# Fitting a nanobody to ribosomal protein bS16

How do you grip a greasy patch that is hemmed in by charges? That is the problem posed by our site on bS16, a small ribosomal subunit protein from Bdellovibrionales. Its helices present methionines and isoleucines right beside glutamates, lysine and arginine, and a binder has to accommodate both kinds of chemistry.

Here is the target: MVVIRLARFGKKHLSLYRVTVADQKYAATGRYLEIVGHFNQIPKGKDVGLTLKMDRVNHWIKLGAKPTERVMGLIRKYEKTEQKT

And here is our starting nanobody: QVQLQESGGGLVQAGGSLRLSCAASGSTSSINRFGWYRQAPGKEREFVAGILLKTITVYADSVKGRFTISRDNDTVYLQMNSLKPEDTAVYYCAAASRGYSFKESEFDYWGQGTQVTVSS

Computed backbone of the complex, before any changes:
Amino acid sequence: MVVIRLARFGKKHLSLYRVTVADQKYAATGRYLEIVGHFNQIPKGKDVGLTLKMDRVNHWIKLGAKPTERVMGLIRKYEKTEQKT
Amino acid sequence: QVQLQESGGGLVQAGGSLRLSCAASGSTSSINRFGWYRQAPGKEREFVAGILLKTITVYADSVKGRFTISRDNDTVYLQMNSLKPEDTAVYYCAAASRGYSFKESEFDYWGQGTQVTVSS
């Protein structure tokens, strides 16, 4: 089953994540099909904390990929910050 | 405790358009997705379109390119263009607060339905 999930990366004490599309049977930091975003849980200064390729996320969900609850929360966050006047 | 009320159904000629609305009321803050289903006489209810969060949309193959689902806060819409007689059915709005899928069994809340009749 294909899932959209967070994969921690970088140094162990850093809260840096890739948003990945992967087969559920592989480890979260292992084999993946596509990277569709990045999440820095503790951004500093003017660091961008969340990026999502929403066209790719939408594509995979339409094909039946299962987003985790953490990924659902990030999509909500992204949708709020992309509202412009 | 969510109530859904559909509106906008009616009689229309083939090739015409209708816009269905579904207003959600009650404890709506946790709703993360809406779906439209339809049931023709003598058939099982079938998925038409769904929207997850604000922007993630899914359509049944039979309506792609003709129907558009959209959401504005707690109101969801189904714009139906180029209607065909086979689109004649009762259309149901559904909502869910947990999960991600558009399986009928995952929807917790259902409206009463609105009749759409497409004449030739």
């Amino acid at each position: 089953m294909v899932v959209i999930r967070l994969a921690r990366f970088g140094k162990k004490h850093l809260s840096l994540y890739r948003v990945t599309v992967a087969d559920q049977k592989y480890a979260a930091t292992g084999r993946y099909l596509e990277i569709v975003g990045h999440f820095n849980q503790i951004p500093k200064g003017k660091d961008v904390g969340l990026t999502l390729k929403m066209d790719r996320v939408n594509h995979w969900i339409k094909l039946g990929a299962k987003p985790t609850e953490r990924v659902m929360g990030l999509i909500r966050k992204y949708e709020k910050t992309e509202q412009k006047t | 405790q969510v109530q859904l009320q559909e509106s906008g159904g009616g009689l229309v000629q083939a090739g015409g358009s209708l816009r269905l609305s579904c207003a959600a009321s009650g404890s709506t803050s946790s709703i993360n997705r809406f779906g439209w289903y339809r049931q023709a006489p003598g058939k099982e209810r079938e998925f038409v379109a769904g929207i997850l969060l604000k922007t993630i949309t899914v359509y049944a193959d039979s309506v792609k390119g003709r129907f558009t689902i959209s959401r504005d806060n707690d109101t969801v819409y189904l714009q139906m263009n180029s209607l065909k007689p086979e689109d004649t059915a009762v259309y149901y709005c559904a909502a869910a607060s947990r999960g991600y899928s558009f399986k009928e069994s995952e929807f917790d809340y259902w409206g009463q339905g609105t009749q759409v009749t497409v004449s030739s």

Every structure and every effect on binding that we discuss is computed, not measured. Numbering runs sequentially along each chain, not by an antibody scheme. A script chooses the substitutions and makes each variant from the best design so far, which we call the template.

## Isoleucine in place of Leu52, valine in place of Leu53, arginine in place of Ile56

We begin with three substitutions in the binder's CDR2 loop. Leu52 rests on target Ile61 and Met72, Leu53 on target Met72, Ile75 and Arg76, and Ile56 on target Met54, Ile61 and Ile75. The combination is predicted to be deleterious, and no reliable pose emerges. Putting arginine's charge among nonpolar side chains is a plausible cost, but we cannot separate it from the other changes.

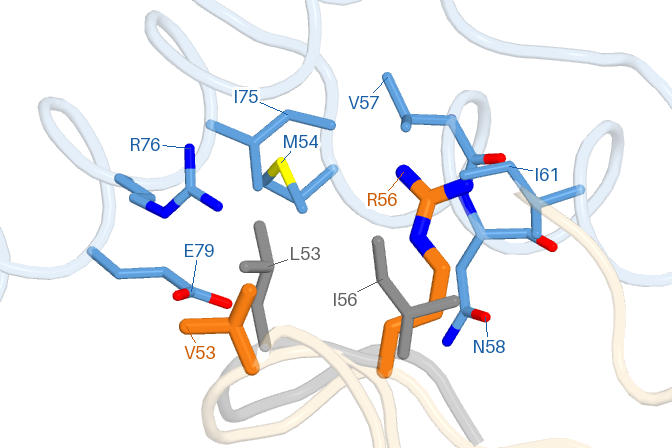
Arginine in place of Ile56 and valine in place of Leu53 are laid onto the earlier pose near target Met54, Ile61 and Ile75, with old side chains gray, new ones orange and target residues blue. In every panel, a dashed line is a polar contact in that particular model; the description keeps to bonds found in a majority of the models.

## Leucine in place of Ile56

Now we change only binder Ile56, which lies against target Met54, Ile61 and Ile75. Leucine is predicted to be deleterious, and the binder's placement is uncertain. Size and greasiness are preserved, so this particular template may be sensitive to where the side chain branches.

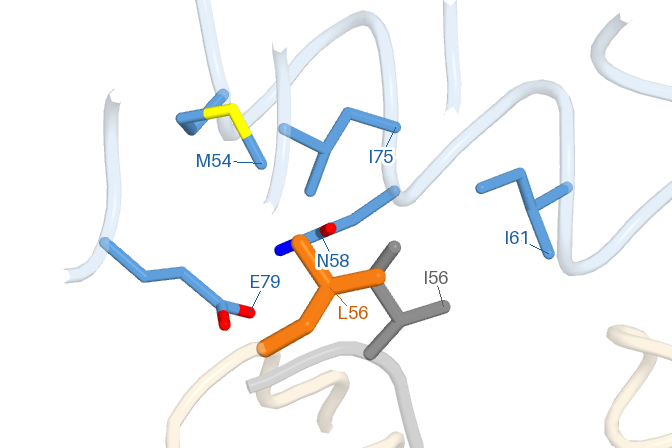
Leucine in place of Ile56, beside target Met54, Asn58, Ile61 and Ile75.

## Arginine in place of Asn32

Over in CDR1, binder Asn32 only grazes target Met72 and Arg76. Arginine here is predicted to be beneficial. It forms a salt bridge with target Glu69 and lies against Met72, while binder Tyr100 gains contact with target Ala65. The new charge pair probably outweighs any repulsion from target Arg76 nearby. Arg32 joins the template.

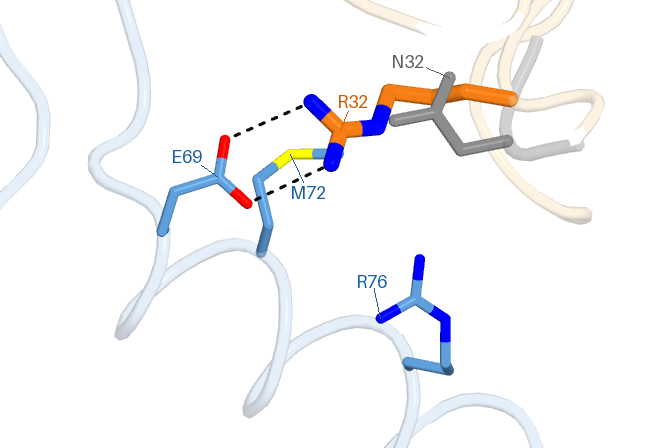
Arginine in place of Asn32, with target Glu69, Met72 and Arg76.

## Leucine in place of Ile56, alongside Arg32

In this template, binder Ile56 touches target Asn58 as well as Met54, Ile61 and Ile75. The prediction for leucine is strongly deleterious. We get no trustworthy pose, so contacts cannot tell us why.

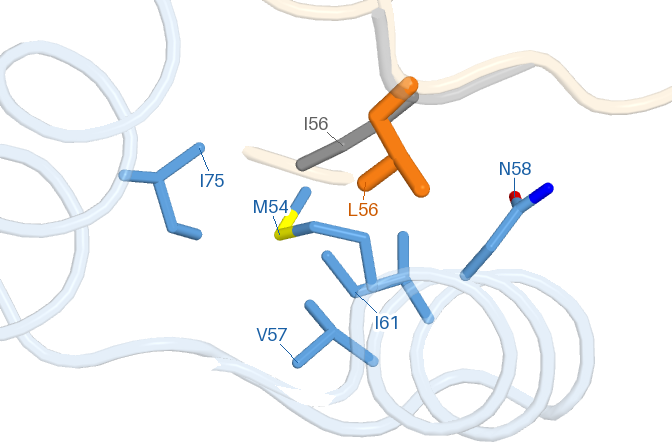
Leucine in place of Ile56, laid onto the earlier pose among target Met54, Asn58, Ile61 and Ile75.

## Tyrosine in place of Lys54

Binder Lys54 leans on target Glu79, makes a backbone hydrogen bond to it, and also hydrogen-bonds to target Gln83. Tyrosine is predicted to be deleterious, leaving the pose unresolved. Perhaps, in this setting, nothing compensates for losing lysine's polar contact and its positive charge near a glutamate.

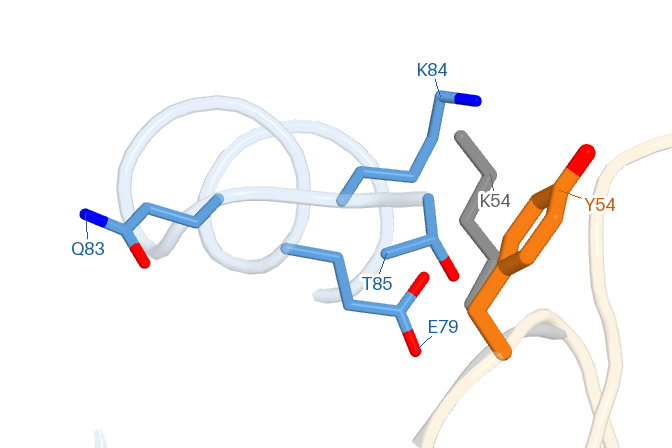
Tyrosine in place of Lys54, near target Glu79 and Gln83.

## Serine in place of Arg32, isoleucine in place of Leu53, glutamate in place of Ile56

Consider what these binder residues do. Arg32 pairs with target Glu69, Leu53 covers target Met72, Ile75 and Arg76, and Ile56 sits in the patch around target Ile61. Together, the substitutions are predicted to be strongly deleterious, with no dependable pose. Serine is probably too short to reach the glutamate, and a carboxylate is costly to bury, though neither effect is isolated here.

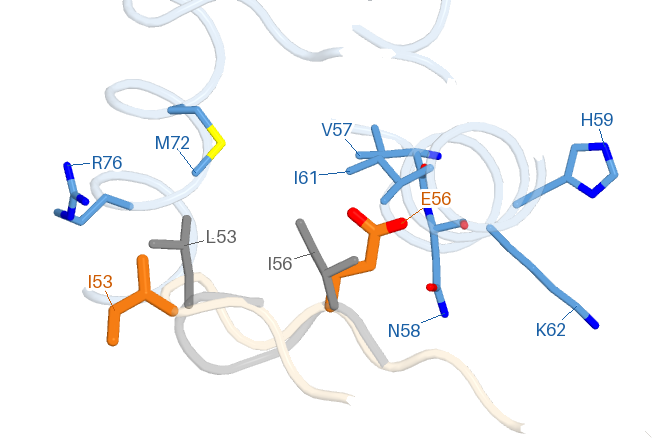
Glutamate in place of Ile56 and isoleucine in place of Leu53, overlaid on the earlier pose with target Asn58, Ile61, Met72 and Arg76.

## Glutamate in place of Leu53, tryptophan in place of Ile56, aspartate in place of Tyr59

Binder Leu53 and Ile56 both meet the nonpolar surface around target Ile75, whereas binder Tyr59 just brushes target Lys62. This variant is predicted to be strongly deleterious and cannot be placed with confidence. Charge at position 53 and bulk at 56 are both suspects, and the aspartate may contribute too.

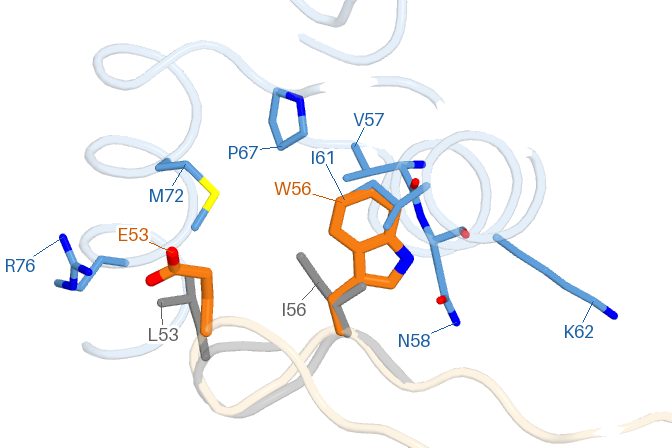
Tryptophan in place of Ile56 and glutamate in place of Leu53, overlaid on the earlier pose with target Asn58, Ile61, Met72 and Arg76.

## Serine in place of Arg32, phenylalanine in place of Ile56, isoleucine in place of Thr57

Besides the salt-bridging Arg32 and the packed Ile56, this variant changes binder Thr57, which has a backbone hydrogen bond to target Asn58. The predicted effect is strongly deleterious. Lacking a reliable pose, we can only suggest that the lost charge pair, the bulkier loop, or both are responsible.

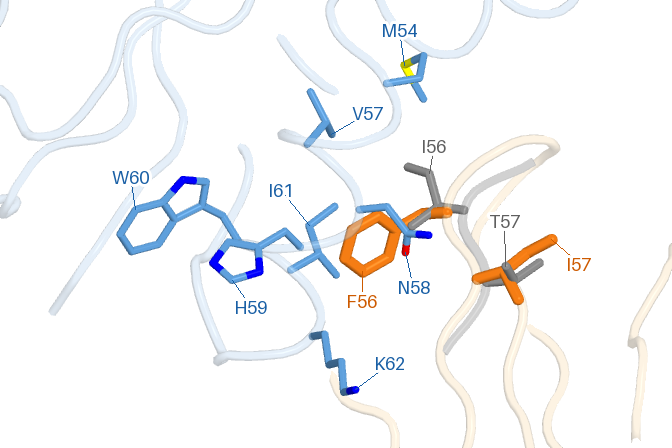
Phenylalanine in place of Ile56 and isoleucine in place of Thr57, laid onto the earlier pose by target Met54, Asn58 and Ile61.

## Tyrosine in place of Lys54, serine in place of Thr55, glutamine in place of Val58

Binder Lys54 and Thr55 both hydrogen-bond to target Glu79, with the lysine also reaching target Gln83, and binder Val58 rests on target Lys62. This combination is predicted to be strongly beneficial. Tyr54 gives up Gln83 but lies against target Arg76 and keeps the backbone bond to Glu79. Ser55 preserves threonine's hydrogen bonds, and Gln58 still touches Lys62.

Remember that the tyrosine alone is predicted to be deleterious. A smaller neighbour may let its ring settle against the arginine, or glutamine may better suit the polar rim, but no single substitution can take the credit. All three enter the template.

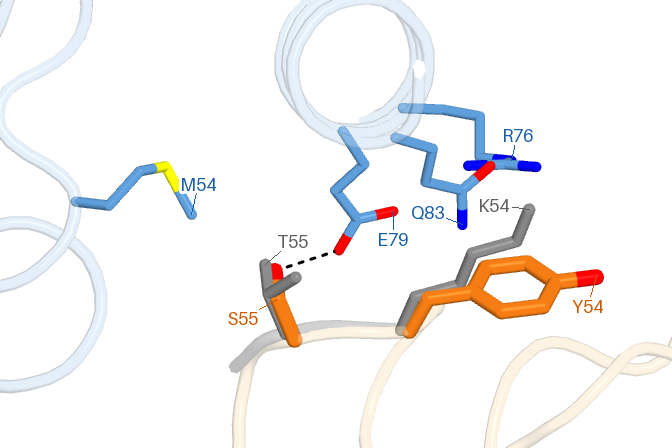
Serine in place of Thr55 and tyrosine in place of Lys54, with target Met54, Arg76, Glu79 and Gln83.

## Alanine in place of Leu52, threonine in place of Ser55, proline in place of Gln58

On the binder, Leu52 spans target Ile61 and Met72, Ser55 bonds to target Glu79, and Gln58 meets target Lys62. Changing all three is predicted to be strongly deleterious, and the pose becomes uncertain. Alanine removes nonpolar surface and proline restricts the backbone, so this is no clean test of threonine against serine.

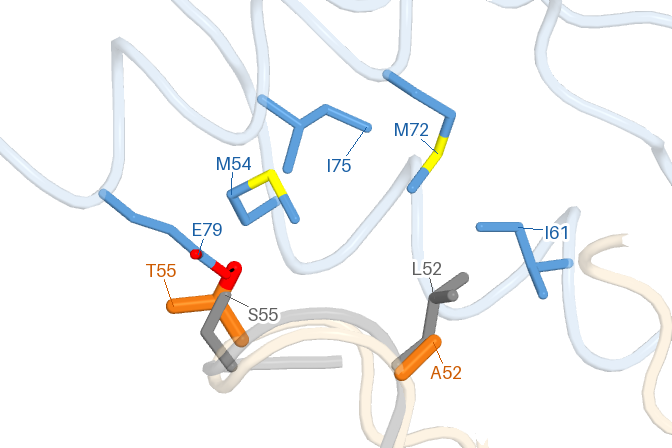
Threonine in place of Ser55 and alanine in place of Leu52, near target Ile61, Met72 and Glu79.

## Arginine in place of Ser55

Binder Ser55 holds target Glu79 through both backbone and side-chain hydrogen bonds. What does a positive charge do here? It is predicted to be strongly deleterious. Arginine keeps the backbone bond and the packing, but loses the side-chain bond and forms no salt bridge. Binder Tyr54 also comes off target Arg76. A small hydroxyl seems to fit this spot better than a long, charged side chain.

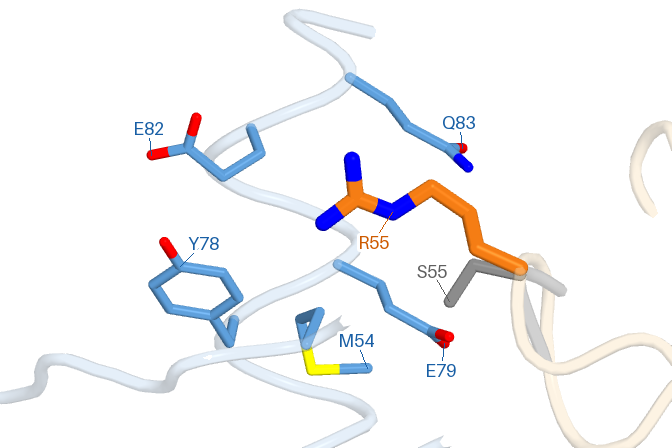
Arginine in place of Ser55, beside target Tyr78, Glu79, Glu82 and Gln83.

## Isoleucine in place of Leu53

Binder Leu53 nestles among target Met72, Ile75 and Arg76. Its isomer is predicted to be strongly deleterious, and no convincing pose appears. Branching next to the backbone may crowd the loop or leave the target's surface less well covered.

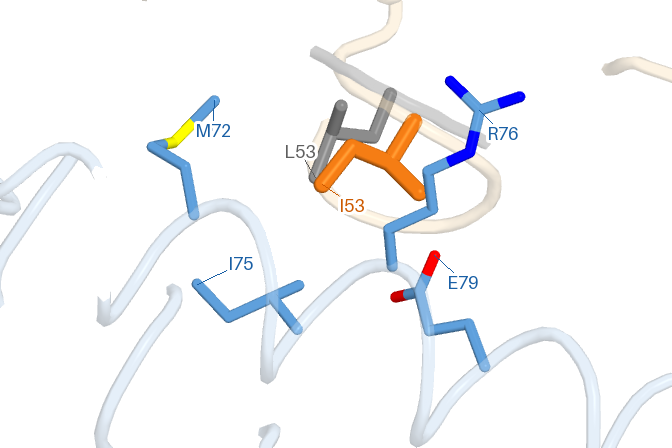
Isoleucine in place of Leu53, with target Met72, Ile75, Arg76 and Glu79.

## Tryptophan in place of Tyr54

Binder Tyr54 lies against target Arg76 and makes a backbone hydrogen bond to target Glu79. Enlarging its ring to tryptophan is predicted to be strongly deleterious. Yet both interactions survive, so the contacts do not explain this result.

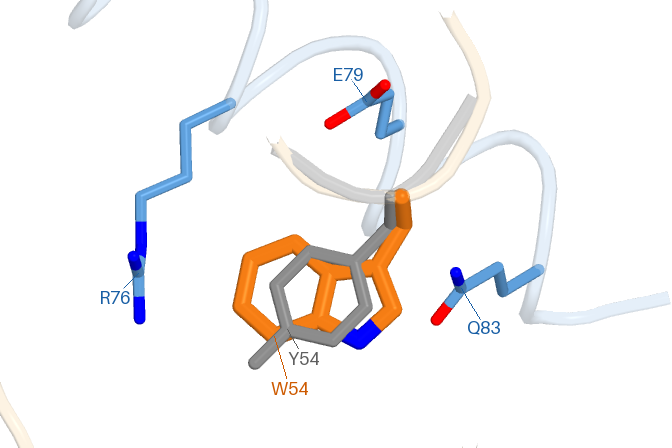
Tryptophan in place of Tyr54, near target Arg76, Glu79 and Gln83.

## Phenylalanine in place of Arg32

We return to binder Arg32, which pairs with target Glu69 and rests on Met72. For phenylalanine, the prediction is strongly deleterious, without a dependable pose. A ring could pack against methionine but cannot make a salt bridge, which suggests that charge matters at this position.

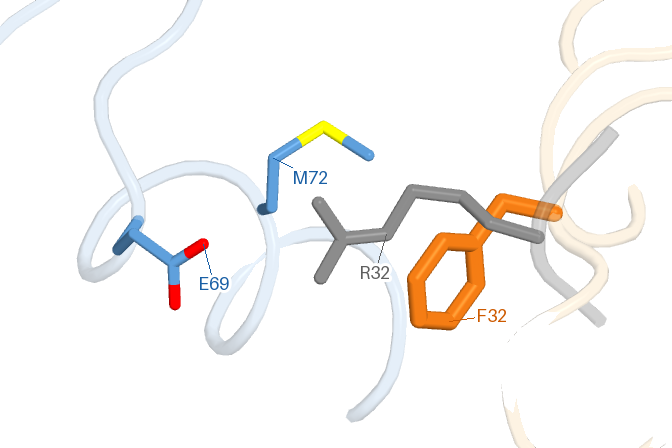
Phenylalanine in place of Arg32, with target Glu69 and Met72.

## Phenylalanine in place of Leu53, alanine in place of Gly99, tryptophan in place of Tyr100

This variant reaches into CDR3, where binder Gly99 skims target Met72 and binder Tyr100 covers the target loop of Ala65, Lys66 and Pro67. Binder Leu53, as before, touches target Met72, Ile75 and Arg76. The set is predicted to be strongly deleterious, and its placement is unclear. Every substitution adds bulk, so crowding is plausible, although we cannot say where.

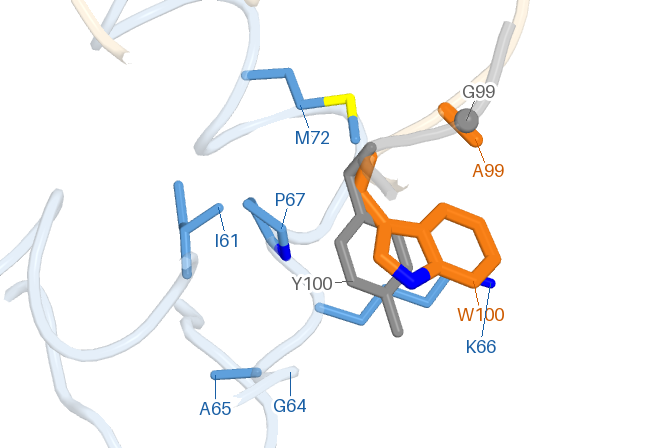
Tryptophan in place of Tyr100 and alanine in place of Gly99, by target Ala65, Lys66, Pro67 and Met72.

## Proline in place of Gly99

Here only binder Gly99 changes, a residue in faint contact with target Met72. Proline is predicted to be strongly deleterious. It does pack against Met72, but binder Leu53 loses target Arg76, and binder Tyr100 loses target Ala65 and Pro67. A stiffer backbone probably buys the local contact at the expense of the wider fit.

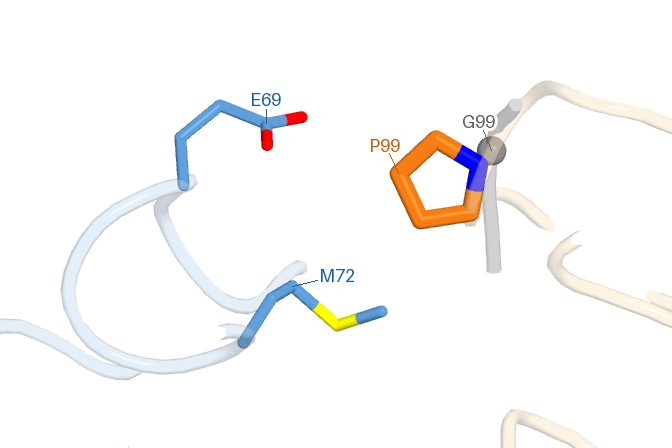
Proline in place of Gly99, near target Glu69 and Met72.

## Leucine in place of Ile56, alongside Arg32, Tyr54, Ser55 and Gln58

Binder Ile56 still touches target Met54, Asn58, Ile61 and Ile75. In this template, leucine is predicted to be beneficial, and we carry it forward. It lets go of Ile61 and keeps the rest, so contacts alone do not account for the gain. The same substitution is predicted to be deleterious in both earlier templates, which suggests that the changes at binder positions 54, 55 and 58 alter the shape that fits here.

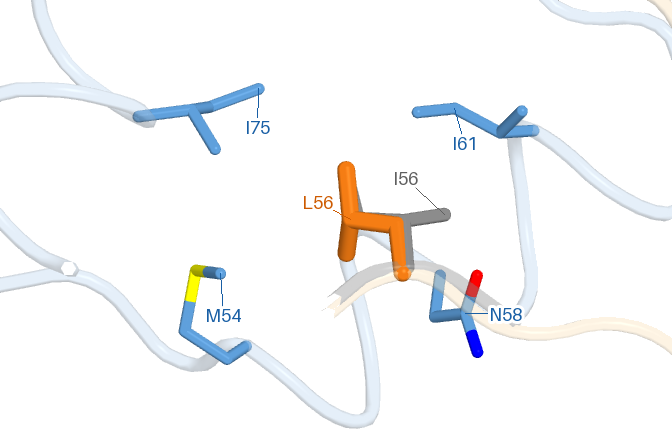
Leucine in place of Ile56, among target Met54, Asn58, Ile61 and Ile75.

## The design with Arg32, Tyr54, Ser55, Leu56 and Gln58

That variant is our best overall. Relative to the starting nanobody, its substitutions together are predicted to be strongly beneficial, and its interface is modelled with confidence.

Here is its sequence: QVQLQESGGGLVQAGGSLRLSCAASGSTSSIRRFGWYRQAPGKEREFVAGILLYSLTQYADSVKGRFTISRDNDTVYLQMNSLKPEDTAVYYCAAASRGYSFKESEFDYWGQGTQVTVSS

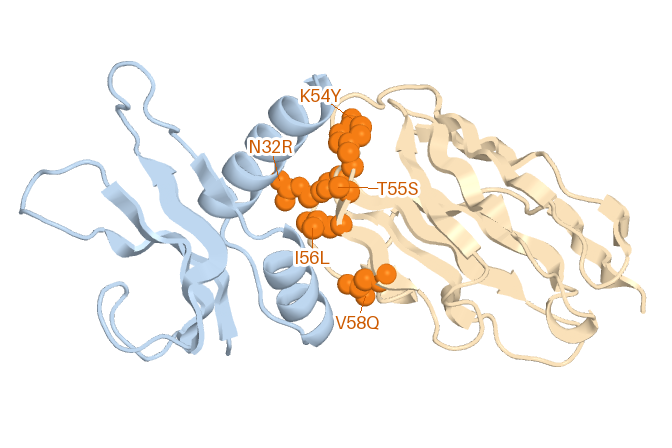
The whole final complex, with the target pale blue, the binder pale orange and side chains that differ from the start as orange spheres.

So what does this target want from a binder? At the centre, the predictions favor medium-sized aliphatic side chains: leucines at binder positions 52, 53 and 56, covering target Met54, Ile61, Met72 and Ile75. Shape matters, since leucine is preferred to isoleucine at 53, while at 56 it is preferred only in the template carrying Tyr54, Ser55 and Gln58.

Around that centre, they favor arginine at binder position 32 to pair with target Glu69. They also favor, as a group, tyrosine at 54 against target Arg76, a small hydroxyl at 55 for target Glu79, and glutamine at 58 beside target Lys62. Binder Thr57 keeps a backbone bond to target Asn58, and binder Tyr100 covers the loop around target Lys66, though neither is tested alone.

On the binder, the predictions argue against removing the charge at 32, enlarging the ring at 54, putting arginine at 55 or stiffening Gly99 with proline. Charged or aromatic residues at 53 and 56 also fare poorly, although we see them only in combinations. Above all, judge each substitution together with its neighbours, because on this surface they can reverse its predicted effect.